Researcher: The target is a PUA domain-containing protein from Haloarculaceae.

Target sequence: MTDRELRGLRRSADYQFGRGAGATLFTPADDLEVTHTSSGRPRQVHDGDGRVVTYGNDGRFRLGPAGGTRLADGFAAPRHRVVVGDESEPFVREGRNVFAKFVQRADPELRPGDEVLVMHAEGTLLAVGRAELPGDGMGDFETGMAVKVRQGIEG

Starting minibinder: DEIEKLAKEAVKKYAKKYKDFDDILEKAWDEVVQKLKKIFGKLSSKTFFKIYATLVKLIKELQ

Modelled complex:
């Protein structure tokens, strides 16, 4: 991975996730491996723990479990977070979606389509995925899916 | 009970239409919750979790 490519990835992450996300996701660069599409665009970034991000066709990052762990460590609550309780935890870890009724609280700035960290109420990362509902008032919906889980994280 | 009956009907219906576990679950959830609200009005949080757990169990059994 070139220095120019790394800077571009970091800037894109800052735009998507907020200031500091590029450093959070892509540091140290020596620990990272980038795969590319046939056209030479970045496709995935991995570290020693696994997939950090996939670069989607829409130009947005999708979090892998390693990326979710990095963001959870680098950003304080409530940023990027949807919080669930004990009854949801085993299903979320299996990769089941988070229904709105089971959300205890969420980052009020989340918008549908945003990448999210699904957290246990006690602070453990359970999954990464995508918000399907706005974060403000997310738990007030009685029907509907709040988060489409991409990958659960083993406990 | 009524949850089990409605969940079985919904899962059977949407498993014919969708392959993906989570697509089946989402559609069945919406249908079962809508139907139960028509019968009983407001549902408790415990009932919502029971619906969810029942649907997950039934879809796993089909797959």
């Amino acid at each position: 991975m070139t220095d120019r490519e790394l800077r571009g990835l970091r800037r894109s992450a800052d735009y998507q996730f907020g200031r500091g996300a590029g450093a959070t996701l892509f540091t140290p660069a020596d620990d990272l491996e980038v795969t590319h599409t046939s056209s030479g665009r970045p496709r995935q970034v991995h570290d020693g723990d696994g997939r950090v991000v996939t670069y989607g066709n829409d130009g947005r990052f999708r979090l892998g479990p390693a990326g979710g762990t990095r963001l959870a460590d680098g950003f304080a609550a409530p940023r990027h977070r949807v919080v669930v309780g004990d009854e949801s935890e085993p299903f979320v870890r299996e990769g089941r979606n988070v229904f709105a009724k089971f959300v205890q609280r969420a980052d009020p700035e989340l918008r549908p389509g945003d990448e999210v960290l699904v957290m246990h109420a006690e602070g453990t990362l359970l999954a990464v995925g995508r918000a399907e509902l706005p974060g403000d008032g997310m738990g007030d919906f009685e029907t509907g899916m709040a988060v489409k889980v991409r990958q659960g994280i083993e406990g | 009970d009524e949850i089990e009956k409605l969940a079985k009907e919904a899962v059977k219906k949407y498993a014919k239409k969708y392959k993906d576990f989570d697509d089946i679950l989402e559609k069945a959830w919406d249908e079962v919750v809508q139907k139960l609200k028509k019968i009983f009005g407001k549902l408790s949080s415990k009932t919502f979790f029971k619906i969810y757990a029942t649907l997950v169990k039934l879809i796993k059994e089909l797959q």

Modeller: All structures and effects here come from comparing computer predictions, not from measurement.

Researcher: What does Lys37→Asn + Tyr52→Trp do to the binder? Lys37 forms a salt bridge with target Glu142, and Tyr52 rests against target Phe91, Phe99 and Phe102.

Modeller: The pair is computed to be unfavorable, with no reliable binding pose. Asn cannot keep the charge pairing, and Trp may crowd the phenylalanines, but either could be responsible.

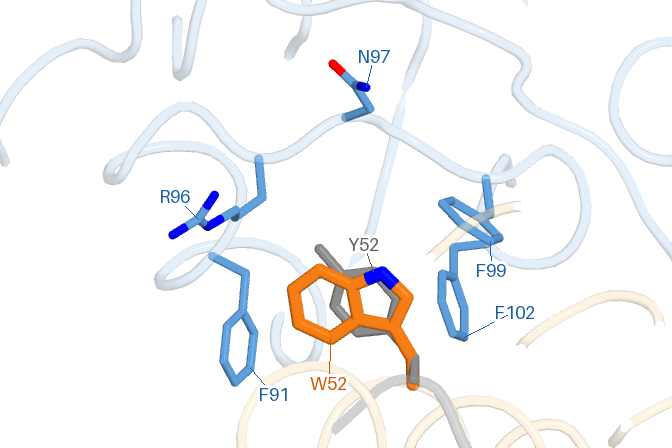
Tyr52→Trp near target Phe91, Phe99 and Phe102, with the old side chain gray, the new one orange and target residues blue. Each close-up shows one of several predicted models, with close polar atoms joined by dashes; some don't hold up in repeat predictions, and the text doesn't count them.

Researcher: And Phe48→Ser? That ring, on binder helix 3, lies against target Lys101 and Phe102.

Modeller: This is computed to be strongly favorable and becomes the current lead. Ser48 touches the same residues, and binder Glu26 gains contact with target Phe99. A smaller side chain probably lets the binder settle more comfortably.

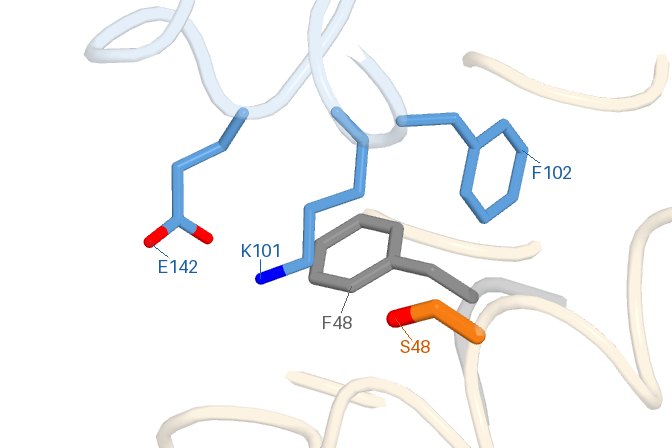
Phe48→Ser beside target Lys101, Phe102 and Glu142.

Researcher: What about Ala53→Lys, also on helix 3? The alanine only grazes target Phe91.

Modeller: It comes out neutral, so the lead stays. Lys53 packs against Phe91 and the backbone of binder Leu43 hydrogen-bonds to target Lys101, but Lys37 loses its salt bridge. These changes may cancel.

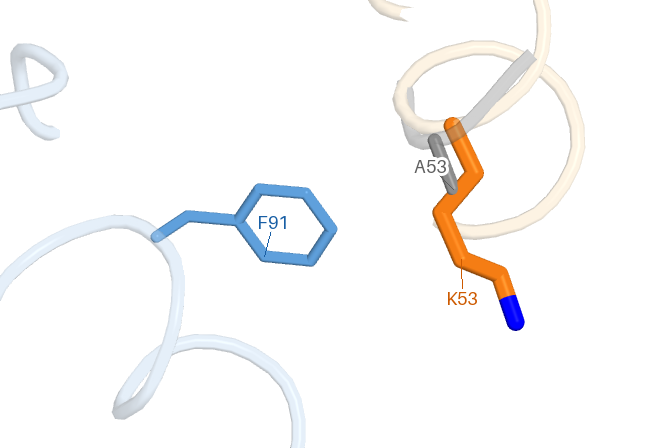
Ala53→Lys beside target Phe91.

Researcher: On helix 2, Asp22 pairs with target Arg96 and Glu26 touches target Phe99. How does Asp22→Glu + Glu26→Asp fare?

Modeller: It is computed to be very unfavorable, and no convincing complex forms. Both charges survive, which suggests that side-chain length matters at one or both positions.

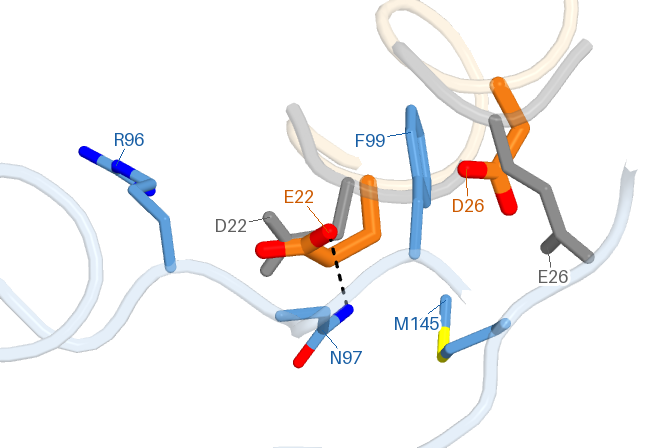
Asp22→Glu + Glu26→Asp near target Arg96, Asn97, Phe99 and Met145.

Researcher: Take Glu26→Asn + Lys60→Ile. Glu26 leans on Phe99, while Lys60 on helix 3 bridges to target Glu94.

Modeller: The computed effect is strongly unfavorable, leaving the pose uncertain. Ile cannot form a salt bridge, and Asn may fall short of Phe99. Their shares cannot be separated.

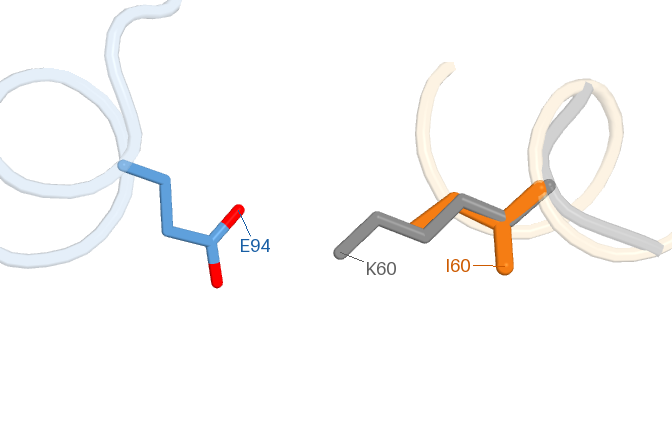
Lys60→Ile by target Glu94, overlaid on the lead's pose.

Researcher: Suppose the only substitution is Asp22→Asn, at the salt bridge to Arg96?

Modeller: That is computed to be highly unfavorable. Asn22 touches Arg96 and hydrogen-bonds to target Asn97 and the backbones of Gly95 and Asn97. Binder Tyr52 also bonds to the Asn97 backbone, while binder Trp29 loses target Lys101. Since Asn is nearly the same shape as Asp, the charge seems worth more than the added hydrogen bonds.

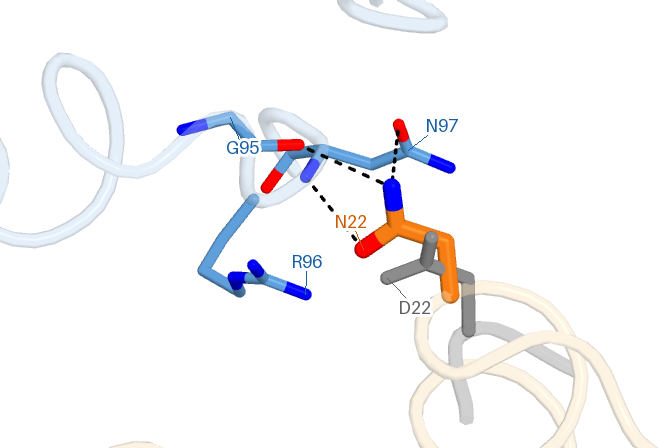
Asp22→Asn beside target Gly95, Arg96 and Asn97.

Researcher: How about Glu26→Asp + Gln34→Met? Glu26 meets Phe99, and Gln34, further along helix 2, brushes target Thr143.

Modeller: Together they are computed to be very unfavorable, without a dependable pose. Shortening Glu26 may again cost packing against Phe99, although it never changes alone.

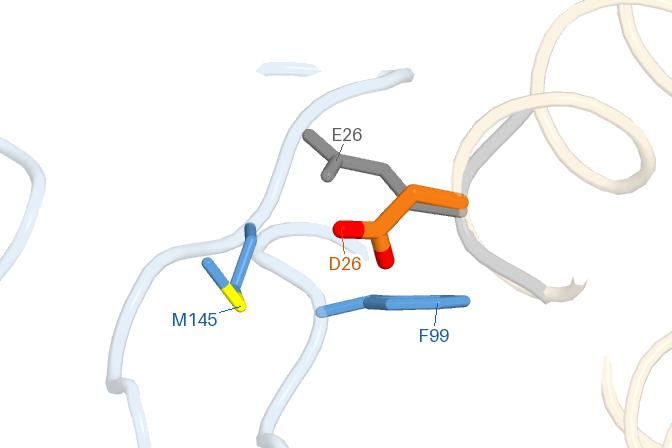
Glu26→Asp near target Phe99 and Met145, overlaid on the lead's pose.

Researcher: Consider Phe21→Asp + Lys60→His. Phe21 on helix 2 lies against Arg96, and Lys60 pairs with Glu94.

Modeller: This mutant is computed to be strongly unfavorable, and the binder cannot be placed with confidence. Asp might attract arginine but offers no broad face to pack against it. His is shorter than Lys and mostly uncharged. Either loss could matter.

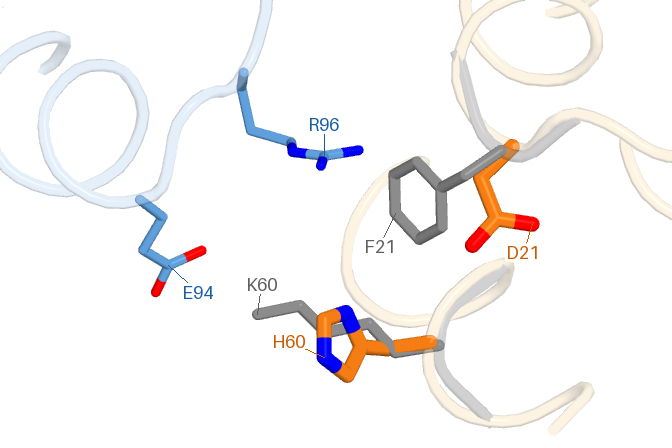
Phe21→Asp + Lys60→His near target Arg96 and Glu94, overlaid on the lead's pose.

Researcher: What happens with Phe49→Tyr? In the lead, this helix 3 residue touches target Glu87 and Phe91.

Modeller: The added hydroxyl is computed to be unfavorable. Tyr49 keeps Glu87 but trades Phe91 for target Ser88 and Phe102, and Glu26 comes away from Phe99. The longer, more polar ring may shift how the binder sits.

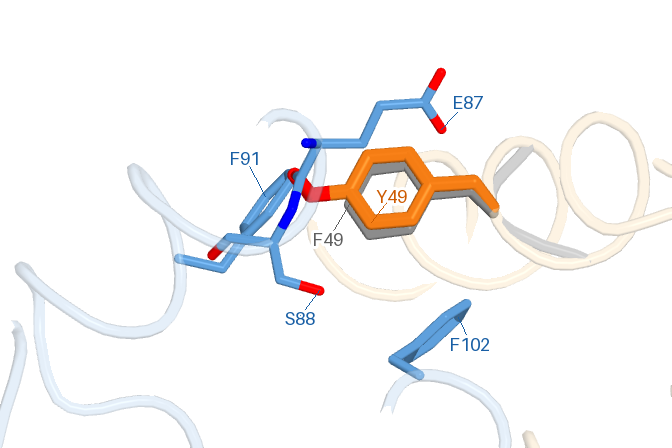
Phe49→Tyr among target Glu87, Ser88, Phe91 and Phe102.

Researcher: And Leu25→Asp, where helix 2 packs against Phe99?

Modeller: On its own it is computed to be highly unfavorable, with no trustworthy pose. It probably replaces a hydrophobic contact with a charge that is costly to bury against an aromatic ring.

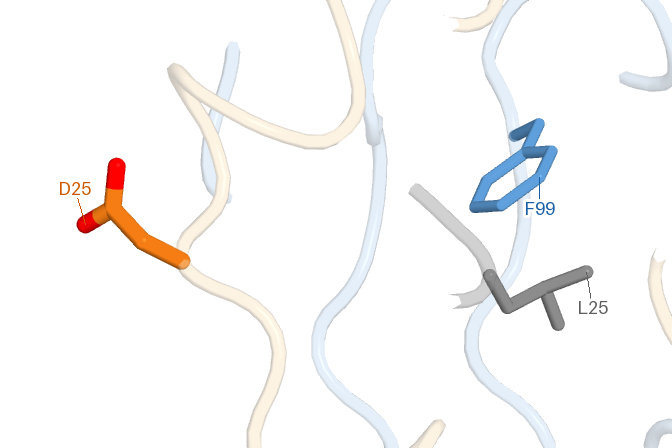
Leu25→Asp by target Phe99, overlaid on the lead's pose.

Researcher: What of Ser45→Lys + Tyr52→Arg? Ser45 on helix 3 hardly reaches Glu87, whereas Tyr52 sits among the target's phenylalanines.

Modeller: Here the computed result is very unfavorable, and the pose is unresolved. Arg plausibly suits that hydrophobic patch less than an aromatic ring does, though Lys45 may contribute.

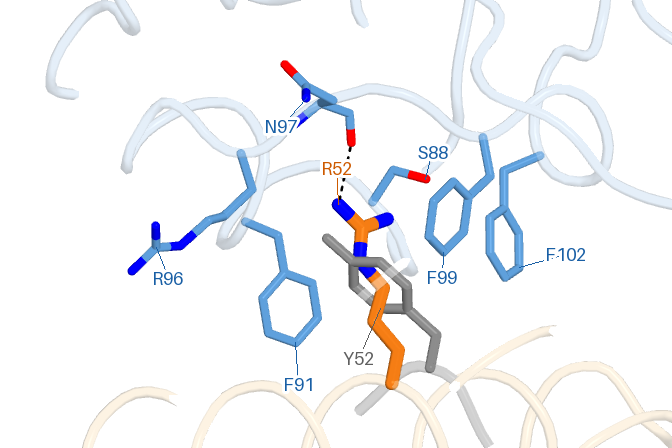
Tyr52→Arg near target Phe91, Phe99 and Phe102.

Researcher: How does Asp22→Glu + Phe49→Gln compare? Asp22 pairs with Arg96, and Phe49 contacts Glu87 and Phe91.

Modeller: It is computed to be strongly unfavorable and gives no settled pose. Glu may misplace the charge, or Gln may be too polar beside Phe91.

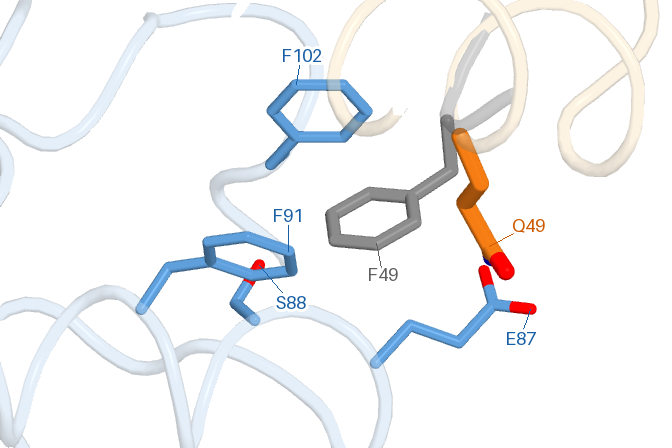
Phe49→Gln near target Glu87, Ser88, Phe91 and Phe102, overlaid on the lead's pose.

Researcher: Then Asp23→Glu + Phe49→Met? Asp23 on helix 2 has no consistent target contact, and Phe49 still meets Glu87 and Phe91.

Modeller: This pair is computed to be favorable, and both substitutions enter the current lead. Met49 touches Glu87, Ser88, Phe91 and Phe102, and Ala53 now packs against Phe91. Flexible, nonpolar Met may mold to this surface better than a ring. Glu23 has no lasting contact either, but could help by stabilizing the helix.

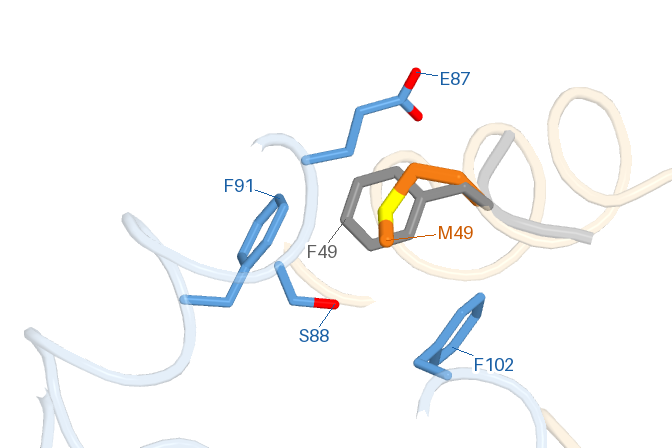
Phe49→Met among target Glu87, Ser88, Phe91 and Phe102.

Researcher: From there, what about Ala53→Lys + Lys60→Arg? Ala53 rests on Phe91, and Lys60 bridges to Glu94.

Modeller: The combination is computed to be favorable and takes over as the current lead. Lys53 lies along Phe91 and forms a salt bridge with Glu87, while Arg60 keeps the one with Glu94. Met49 loses Phe91. On helix 2, Asp30 hydrogen-bonds to the backbone of target Gly144, Val33 meets Thr143, and Lys37 packs against Glu142. Lys53 alone was neutral earlier, so the gain may depend on Arg60 or on the altered background.

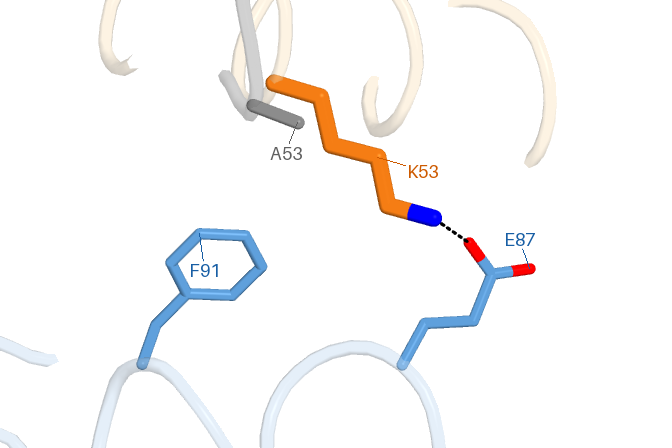
Ala53→Lys beside target Glu87 and Phe91.

Researcher: What does Trp29→Met + Ser45→Lys do? Trp29 on helix 2 covers Phe99, Lys101 and Phe102, and Ser45 now skims Lys101.

Modeller: It is computed to make little difference, and the lead is unchanged. Met29 keeps both phenylalanines but not Lys101, and Lys45 only brushes Lys101, Phe102 and target Val103. Asp22 gains Asn97 and Glu26 gains target Met145, perhaps offsetting the lost Asp30 hydrogen bond and Lys37 packing.

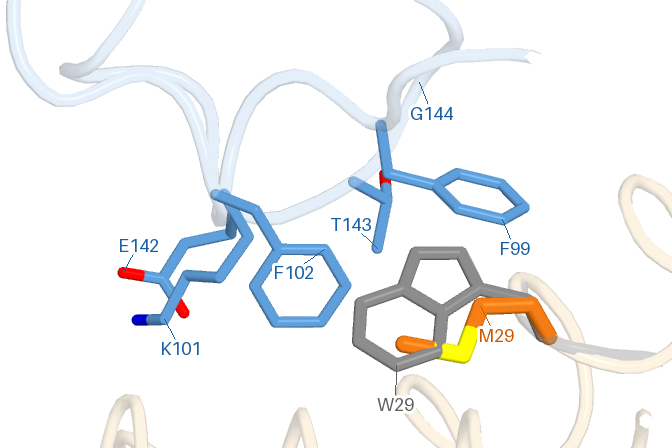
Trp29→Met near target Phe99, Lys101, Phe102 and the Glu142–Gly144 loop.

Researcher: And Phe21→His + Ser48→Lys? Phe21 contacts Arg96, and Ser48 contacts Lys101 and Phe102.

Modeller: These are computed to be very unfavorable, with no credible pose. Lys48 would put bulk and positive charge beside Lys101, and His21 may pack less well against Arg96. Either could explain it.

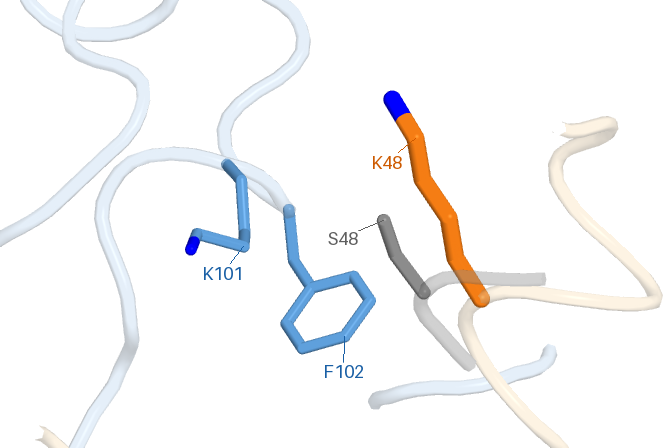
Ser48→Lys near target Lys101 and Phe102.

Researcher: What about Asp30→Leu + Ser48→Gln? Asp30 bonds to the Gly144 backbone, and Ser48 sits against Lys101 and Phe102.

Modeller: The outcome is computed to be unfavorable, so neither is kept. Leu30 touches Thr143 but cannot make that hydrogen bond. Gln48 retains both neighbors, yet the Val33 and Lys37 packing and the Leu43 bond to Lys101 disappear. The lost Gly144 bond or the extra bulk at 48 may loosen this edge.

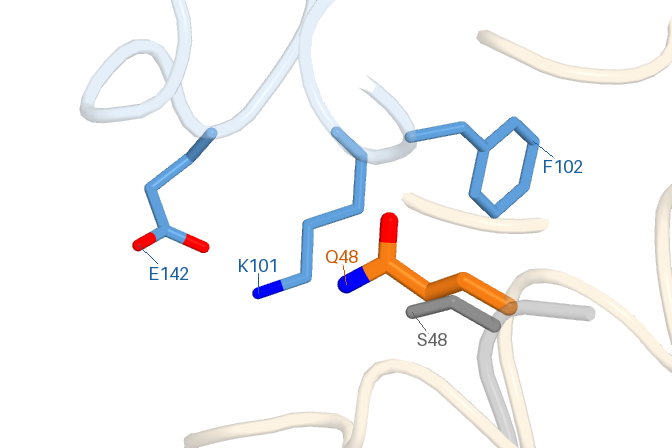
Ser48→Gln beside target Lys101, Phe102 and Glu142.

Researcher: Which design is best overall?

Modeller: The one carrying Asp23→Glu + Phe48→Ser + Phe49→Met + Ala53→Lys + Lys60→Arg. It is computed to be far more favorable than the start, with a confidently predicted interface.

Final sequence: DEIEKLAKEAVKKYAKKYKDFDEILEKAWDEVVQKLKKIFGKLSSKTSMKIYKTLVKLIRELQ

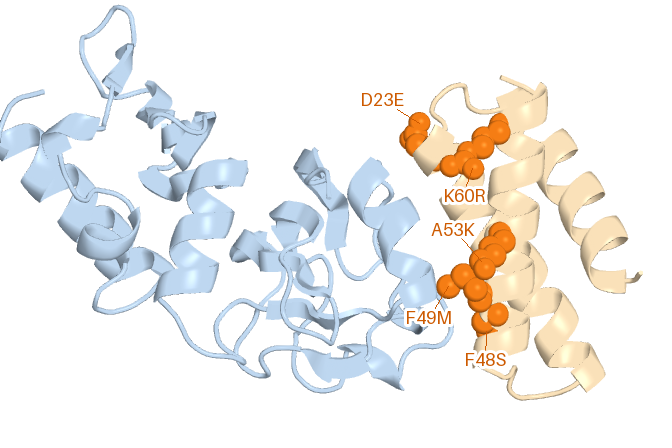
The final complex, with the target pale blue, the binder pale orange and side chains that differ from the start as orange spheres.

Researcher: What does this target want from a binder?

Modeller: The predictions favor hydrophobic or aromatic cover for target Phe91, Phe99 and Phe102, supplied by binder Leu25, Trp29, Met49, Tyr52 and Val56. Around this core they favor complementary charges: binder Asp22 for Arg96, Lys37 for Glu142, Lys53 for Glu87 and Arg60 for Glu94. Binder Phe21 and Glu26 add packing, Asp30 and the Leu43 backbone add hydrogen bonds, and position 48 does best with small Ser.

The clearest things to avoid, from single substitutions, are Asp at 25, losing the charge at 22, Phe at 48 and Tyr at 49. The predictions also discourage shortening Glu26, replacing Phe21 or Tyr52, and removing the positive charge at 60, though that evidence comes only from paired substitutions.